# Swaps in a nanobody against a polymerase beta nucleotidyltransferase domain-containing protein

The target was a polymerase beta nucleotidyltransferase domain-containing protein from the Terrabacteria group, possibly a single domain of it.

Target sequence: MDMYQLTAQKRAEKQQQAITERREKAWRLARTAASLLKEEFGATQVMVFGSLVHPQLFHRRSDIDLAVWGIDESEYYRAVSRLLSLDPDIPFDLVEVVHASPRLREKIEREGHLL

Starting nanobody: EVQLLESGGGEVQPGGSLRLSCAASGFIFSTTGMSWYRQAPGKQREWVSTILPSGRTIYAESVKGRFTISRDNAKNTLYLQMSSLRAEDTAVYYCAAIIRSGGDDPYGHGTWRAYWGQGTLVTVKP

The two are predicted to dock like this:
């Protein structure tokens, strides 16, 4: 393997390692977020869905997709603010399932992972 | 490009007051939820207060009654009036814009992202 091919291989390995580390961090943050939503916001159920539950789709810019039941609608923006304080670099999508479209509810039911 | 610049930090005695400011640009300020966060040495960043576009204010329990968040949409400026300061309030204070992008569902489909300033240090002497 020439020097150019070795350098390209090292770069690809570093990128894959960063994605793996980000995915592991995202799972830890999702579990922390679920506990916070249940304890501070009264959530009865929290699921993760989207790219985090499909590792082949998870990449450097992927967010954490959370589905929540049982929080007061007036608390939604505060909940988003609290979740975003957990890590400055990983964004969240927080879906109130009772207000989600039928298509989105079906996706969550099909692929969601209960936390 | 979202830009947030905090100012107004400094040293105060316990029981003292400070007013923090955050100059904002690069987004539509009047329709954006704005927050203050703080990070004490060795601790995780914690939420302090949020002001919604509607003007509704929300506070962490530890600062209720002592801190007041406000905004001036004409000046694109966020404020935090801090009073009755305690040693536990010592931290770097960050302005944050909470911005949603993407999605086709008004009830939480889309990505929420915080944009942060550089922070301003508040020190309450022991």
């Amino acid at each position: 393997m020439d020097m150019y091919q070795l350098t390209a291989q090292k770069r690809a390995e570093k990128q894959q390692q960063a994605i793996t580390e980000r995915r592991e961090k995202a799972w830890r943050l999702a579990r922390t977020a679920a506990s916070l939503l249940k304890e501070e916001f009264g959530a009865t159920q929290v699921m993760v869905f989207g790219s985090l539950v499909h590792p082949q789709l998870f990449h450097r810019r992927s967010d954490i997709d959370l589905a929540v039941w049982g929080i007061d609608e007036s608390e939604y923006y505060r909940a988003v603010s609290r979740l975003l304080s957990l890590d400055p670099d990983i964004p969240f999508d927080l879906v109130e399932v009772v207000h989600a479209s039928p298509r989105l509810r079906e996706k969550i039911e099909r692929e969601g992972h209960l936390l | 490009e979202v830009q947030l610049l905090e100012s107004g930090g400094g040293e105060v005695q316990p029981g003292g007051s400070l007013r923090l400011s955050c100059a904002a640009s690069g987004f539509i300020f009047s329709t954006t939820g704005m927050s203050w966060y703080r990070q004490a040495p060795g601790k995780q960043r914690e939420w302090v207060s949020t002001i919604l576009p509607s003007g509704r204010t929300i506070y962490a329990e530890s600062v209720k009654g002592r801190f007041t968040i406000s905004r001036d949409n004409a000046k694109n400026t966020l404020y935090l009036q801090m009073s009755s300061l305690r040693a536990e309030d010592t931290a770097v204070y960050y302005c944050a814009a909470i911005i949603r992008s993407g999605g086709d569902d008004p009830y939480g489909h889309g990505t929420w992202r915080a944009y942060w300033g550089q922070g301003t240090l508040v020190t309450v002497k022991p």

All structures and binding changes here were predicted by computer, and none was measured. Numbering runs sequentially along each chain and follows no antibody scheme.

## The site

The starting site centred on a helical stretch of the target, from Tyr76 to Ser85. The nanobody met it with its three variable loops, CDR1 to CDR3, and with framework residues Tyr37 and Trp47. Each mutant was compared with the reference, meaning the best design so far, initially the starting nanobody. All swaps were in the binder.

## Isoleucine 98 to valine

Ile98 in CDR3 rested against target Tyr77 and Leu84. Shortening it to valine was predicted to diminish binding. The mutant could not be placed reliably, so its contacts are unknown, but valine may be too short to fill this hydrophobic space.

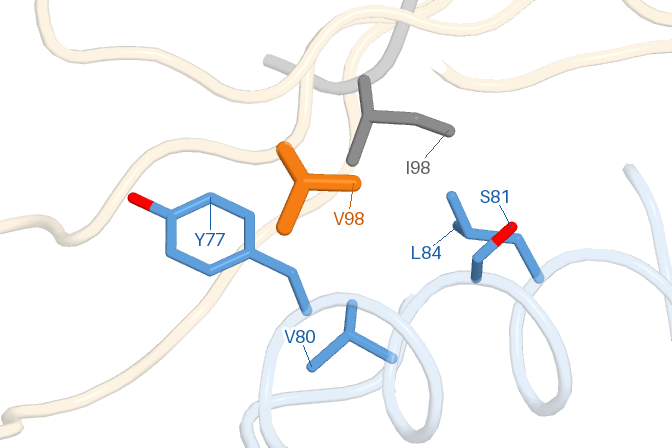
Isoleucine 98 (old side chain, gray) to valine (new, orange), with target Tyr77, Val80, Ser81 and Leu84 in blue. These views use one predicted model apiece and draw its polar contacts as dashes; the description keeps to bonds found in a majority of the models.

## Glycine 108 to arginine

Gly108 in CDR3 had no consistent partner on the target. With arginine, predicted binding was about unchanged, and the reference stood.

Arg108 formed a salt bridge with target Asp93. Among other shifts, binder Arg100 paired with target Glu73, while binder Tyr37 left target Ser85. Exposed charge pairs may gain little over their interactions with water.

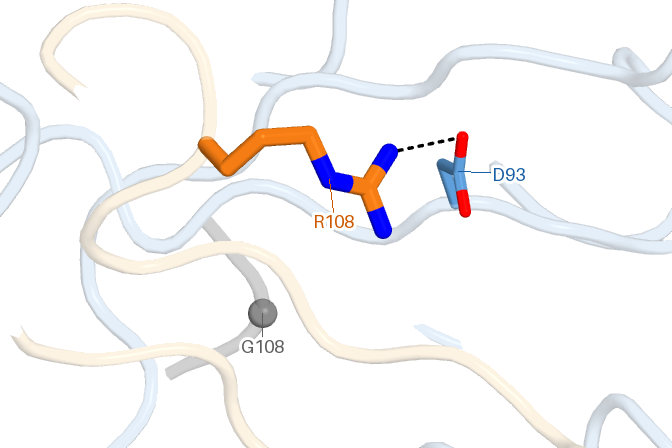
Glycine 108 to arginine beside target Asp93, with the old binder overlaid on the new pose.

## Serine 35 to phenylalanine and aspartate 105 to asparagine

Ser35 in CDR1 grazed target Ser81, and Asp105 in CDR3 made no lasting contact. The double swap left predicted affinity much the same and was not kept.

Phe35 settled against target Ser81, and binder Tyr107 and His109 reached target Arg103 and Val95, respectively. Binder Ile98 traded target Tyr77 for Ser81, so gains and losses may have cancelled.

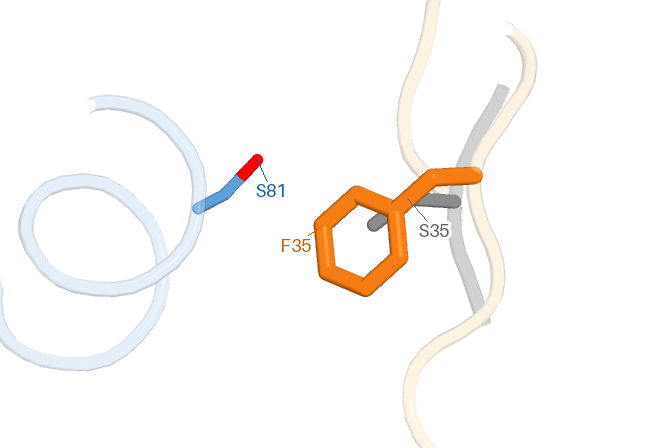
Serine 35 to phenylalanine, with target Ser81.

## Isoleucine 28 to threonine

Ile28 in CDR1 did not engage the target steadily. Threonine brought a large predicted gain, and this mutant became the reference.

Thr28 found no partner either, but the nanobody shifted on the target. Binder Ile58 reached target Tyr77 as binder Ile98 left it, and binder Tyr107 met target Arg103 and Lys107. The smaller, polar side chain probably acted indirectly, perhaps through the shape of CDR1.

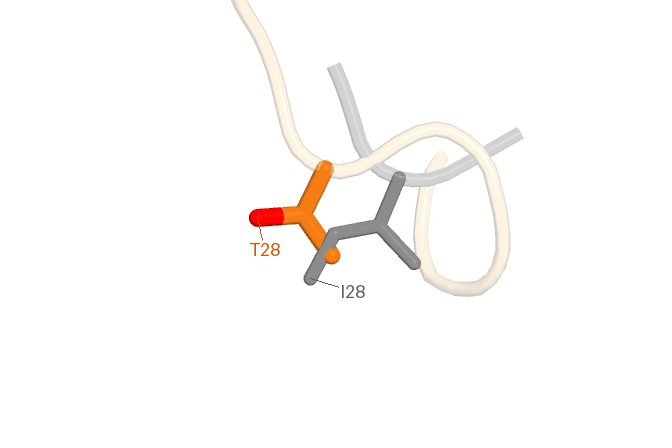
Isoleucine 28 to threonine, with no target residue near enough to draw.

## Tryptophan 112 to phenylalanine

In the new reference, Trp112 in CDR3 nestled among target Tyr76, Tyr77, Val80 and Phe92. It hydrogen-bonded to Tyr76 and, backbone to backbone, to Phe92. Predicted affinity was far lower with phenylalanine.

No dependable structure emerged. Phenylalanine is smaller than tryptophan and lacks its ring NH, so both fit and hydrogen bonding may have suffered.

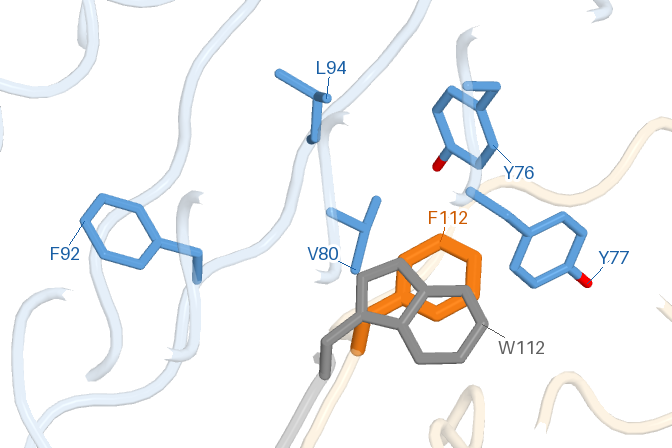
Tryptophan 112 to phenylalanine, with target Tyr76, Tyr77, Val80, Phe92 and Leu94.

## Glycine 33 to proline

Gly33 in CDR1 originally made a backbone hydrogen bond to target Tyr77, but had no stable contact in the current reference. Proline was predicted to boost binding and was carried forward with Thr28.

Pro33 added no firm contact, and binder Tyr107 lost target Lys107, so contacts do not explain the result. Proline restricts the backbone and may have steadied the loop.

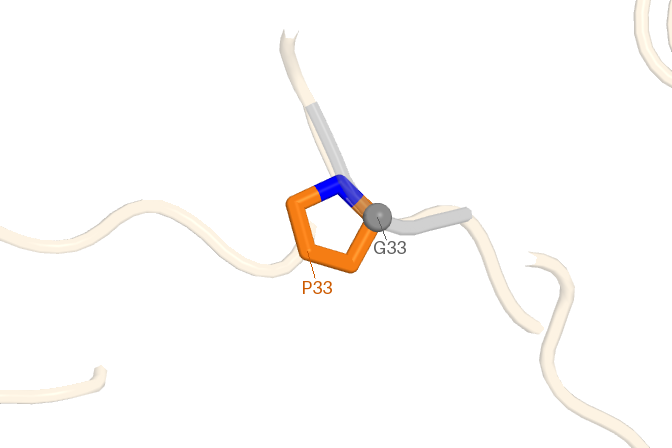
Glycine 33 to proline, with no target residue within drawing range.

## Isoleucine 98 to leucine and aspartate 105 to glycine

In CDR3, Ile98 lay against target Leu84, while Asp105 still lacked a partner. Together these swaps improved predicted binding, and both entered the reference.

Leu98 stayed on target Leu84, Gly105 remained unengaged, and binder Arg100 gained a hydrogen bond to target Tyr76. Leucine's branching may fit better, or glycine may let the loop relax. Neither swap was tested alone.

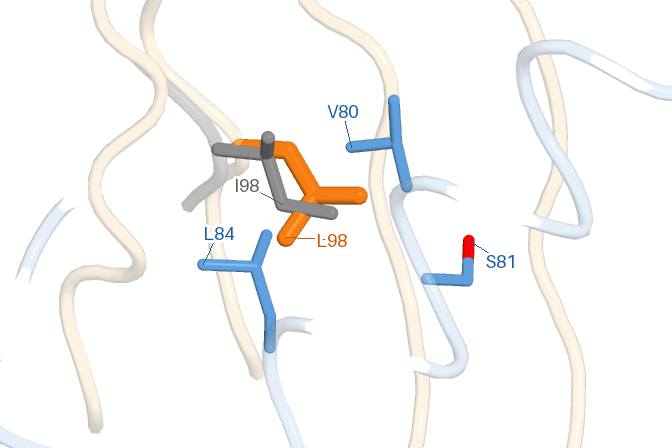
Isoleucine 98 to leucine, with target Val80, Ser81 and Leu84.

## Threonine 111 to histidine

Thr111 in CDR3 hydrogen-bonded to target Asp63 and touched target Pro91. Histidine made little difference to predicted binding, so threonine stayed.

His111 hydrogen-bonded to target Asp63 and Asp65 and lay against Phe92 and Asp93. Binder Pro33 reached target Tyr77, but binder Trp116 lost its hydrogen bond to the backbone of target Pro88. The exchange was apparently even.

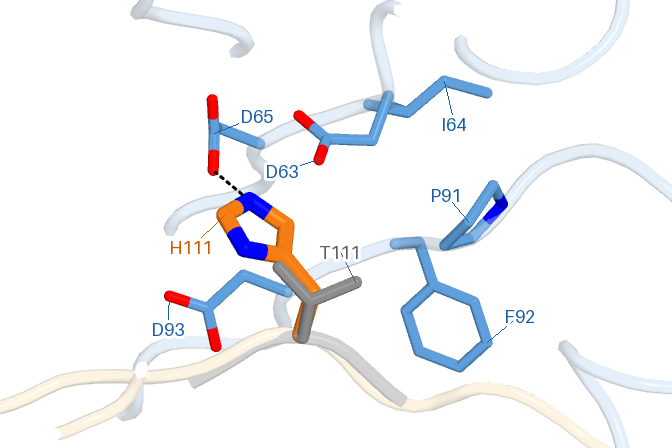
Threonine 111 to histidine, with target Asp63, Asp65, Pro91, Phe92 and Asp93.

## Alanine 114 to phenylalanine

Ala114 in CDR3 sat against target Leu84. Phenylalanine caused a large predicted loss. The mutant's placement was uncertain, but a space suited to a methyl group probably could not hold an aromatic ring.

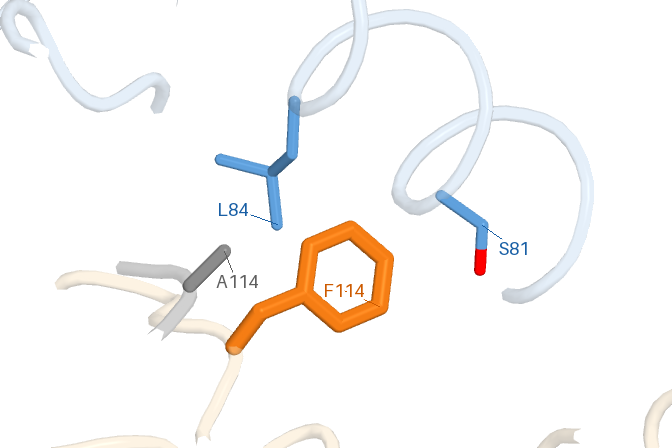
Alanine 114 to phenylalanine, with target Ser81 and Leu84.

## Glycine 108 to histidine

Gly108 now brushed target Tyr76, Asp93, Leu94 and Val95. Predicted binding was essentially unchanged by histidine, and the reference remained. His108 held no persistent contact, suggesting that its ring faced solvent.

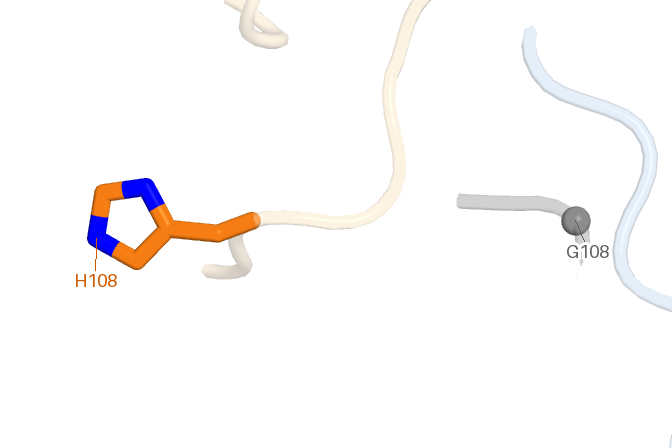
Glycine 108 to histidine, with the old binder overlaid on the new pose and no target residue close enough to show.

## Glycine 108 to leucine

The same lightly touching glycine was swapped for hydrophobic leucine. Predicted affinity stayed level, and glycine was retained. Leu108 found no regular partner, so it probably buried little nonpolar surface.

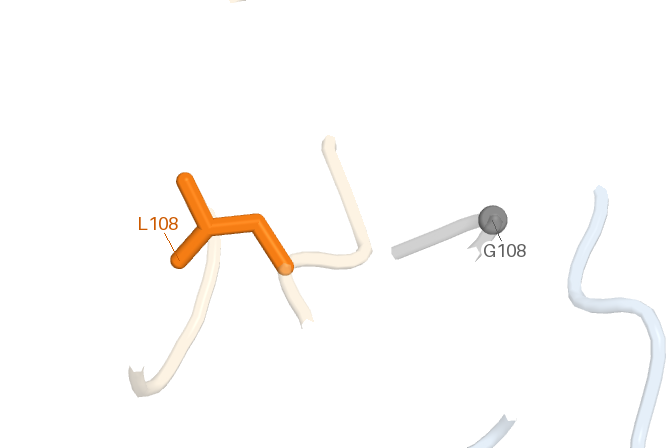
Glycine 108 to leucine, with the old binder superimposed on the new pose and no target residue in range.

## Arginine 56 to lysine and isoleucine 58 to leucine

In CDR2, Arg56 hydrogen-bonded to the backbone of target Ser74, and Ile58 leaned on target Tyr77 and Arg78. These swaps gave no clear predicted gain or loss and were dropped.

Lys56 only skimmed target Ser74, while Leu58 kept isoleucine's partners. The lost hydrogen bond may have been worth little.

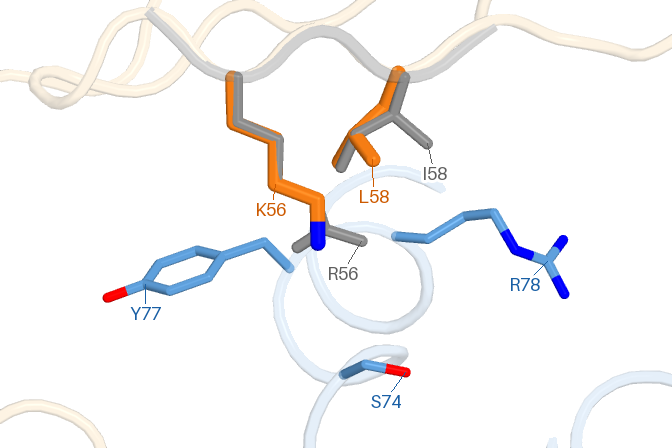
Arginine 56 to lysine and isoleucine 58 to leucine, with target Ser74, Tyr77 and Arg78.

## Glycine 108 to arginine in the current reference

Arginine was tried again, now that Gly108 lay near target Tyr76 and Asp93 to Val95. Predicted binding hardly moved, and the swap was not adopted.

This time Arg108 lay along target Tyr76 and formed a salt bridge with target Glu96. Binder Tyr107 gained target Ala100 and Ser101, but binder Arg100 lost its bond to Tyr76. As with histidine and leucine, the loop seemed to accommodate a side chain without profiting from it.

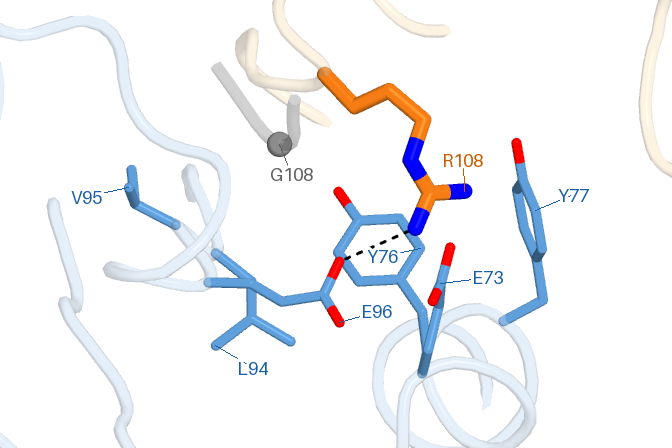
Glycine 108 to arginine, with target residues including Tyr76, Leu94, Val95 and Glu96.

## Isoleucine 58 to leucine and tyrosine 107 to leucine

Ile58 contacted target Tyr77 and Arg78, and Tyr107 in CDR3 touched target His99. With leucine at both positions, predicted affinity was similar, leaving the reference in place.

Leu58 preserved its contacts, Leu107 disengaged, and binder Trp112 added target Leu84. Tyr107, whose partners varied between mutants, was probably peripheral.

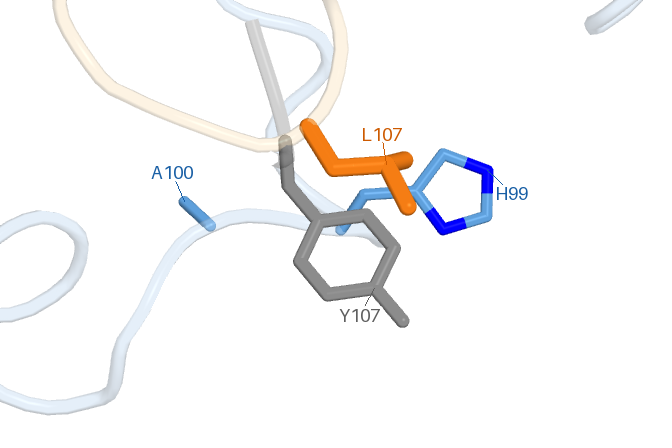
Tyrosine 107 to leucine, with target His99 and Ala100.

## Isoleucine 58 to tyrosine

Ile58, still against target Tyr77 and Arg78, was swapped alone for tyrosine. Predicted binding held roughly constant, and isoleucine stayed.

Tyr58 kept those partners and hydrogen-bonded to the backbone of target Ser74, while binder Arg56 lost its bond there. One donor seems to have replaced another.

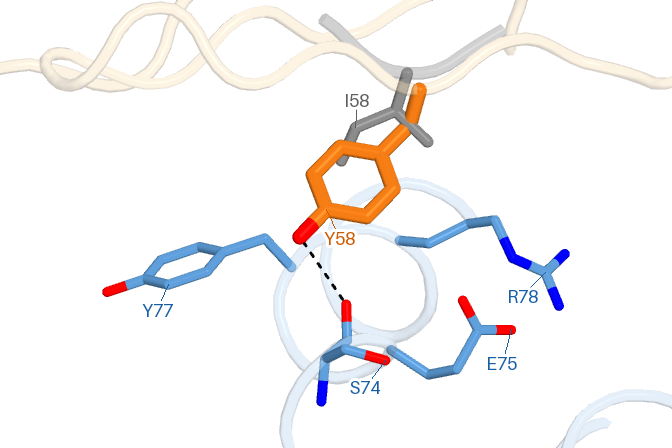
Isoleucine 58 to tyrosine, with target Ser74, Glu75, Tyr77 and Arg78.

## Histidine 109 to arginine and tryptophan 112 to tyrosine

His109 in CDR3 hydrogen-bonded to target Asp93 and touched target Leu104. Trp112 occupied its niche among target Tyr76, Tyr77, Val80 and Phe92. Predicted binding was sharply reduced by the pair.

Arg109 moved to target Tyr76 and formed a salt bridge with target Glu96. Tyr112 kept target Tyr77, Val80 and the backbone bond to Phe92, but lost Tyr76 and its packing with Phe92. Binder Arg100 also lost its bond to Tyr76. The earlier phenylalanine mutant points to the missing tryptophan as a cause, though Arg109 may have contributed.

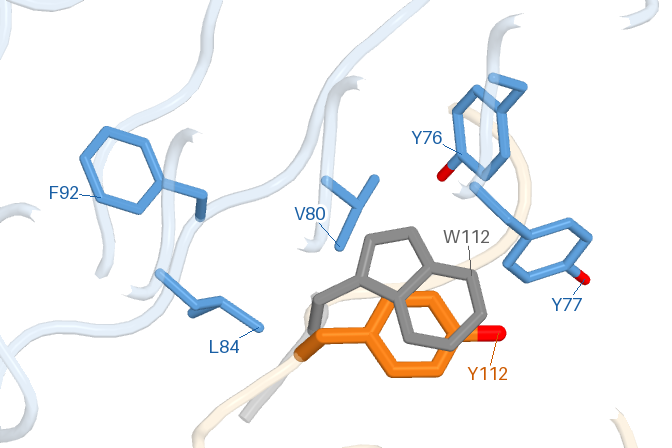
Tryptophan 112 to tyrosine, with target Tyr76, Tyr77, Val80, Leu84 and Phe92.

## The best design

The best design combined isoleucine 28 to threonine, glycine 33 to proline, isoleucine 98 to leucine and aspartate 105 to glycine. Its predicted affinity was far higher than the starting nanobody's, and its interface was modelled with confidence.

Final sequence: EVQLLESGGGEVQPGGSLRLSCAASGFTFSTTPMSWYRQAPGKQREWVSTILPSGRTIYAESVKGRFTISRDNAKNTLYLQMSSLRAEDTAVYYCAALIRSGGDGPYGHGTWRAYWGQGTLVTVKP

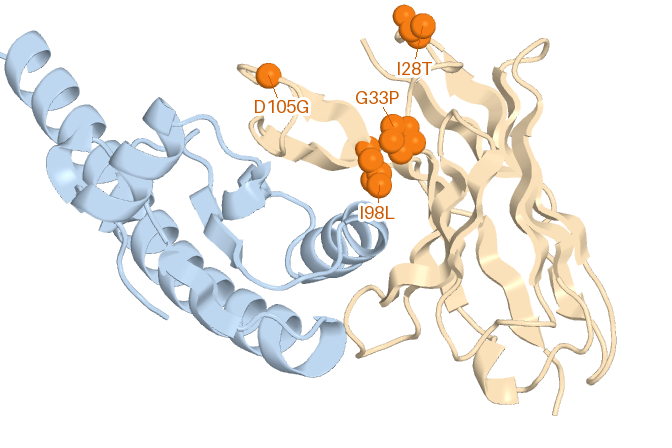
The final complex, with the target pale blue, the binder pale orange and side chains that differ from the start as orange spheres.

## What this target wants from a binder

The predictions favored a closely fitted hydrophobic core: tryptophan at binder position 112 against target Tyr76, Tyr77, Val80 and Phe92, with leucine at 98 and a small alanine at 114 against target Leu84. Around it, binder Tyr37 and Thr50 hydrogen-bonded to target Ser81 and binder Trp47 covered the helix, though none of these was varied. Binder residues 109 to 111 supplied hydrogen bonds to target Asp93 and Asp63.

Away from the contacts, the predictions favored threonine at 28 and proline at 33, along with glycine at 105 when paired with Leu98. Position 58 accepted aliphatic or aromatic side chains, and 108 tolerated every swap tried, with no predicted gain from added salt bridges. The predictions argued against a smaller ring at 112, a shorter side chain at 98 and bulk at 114.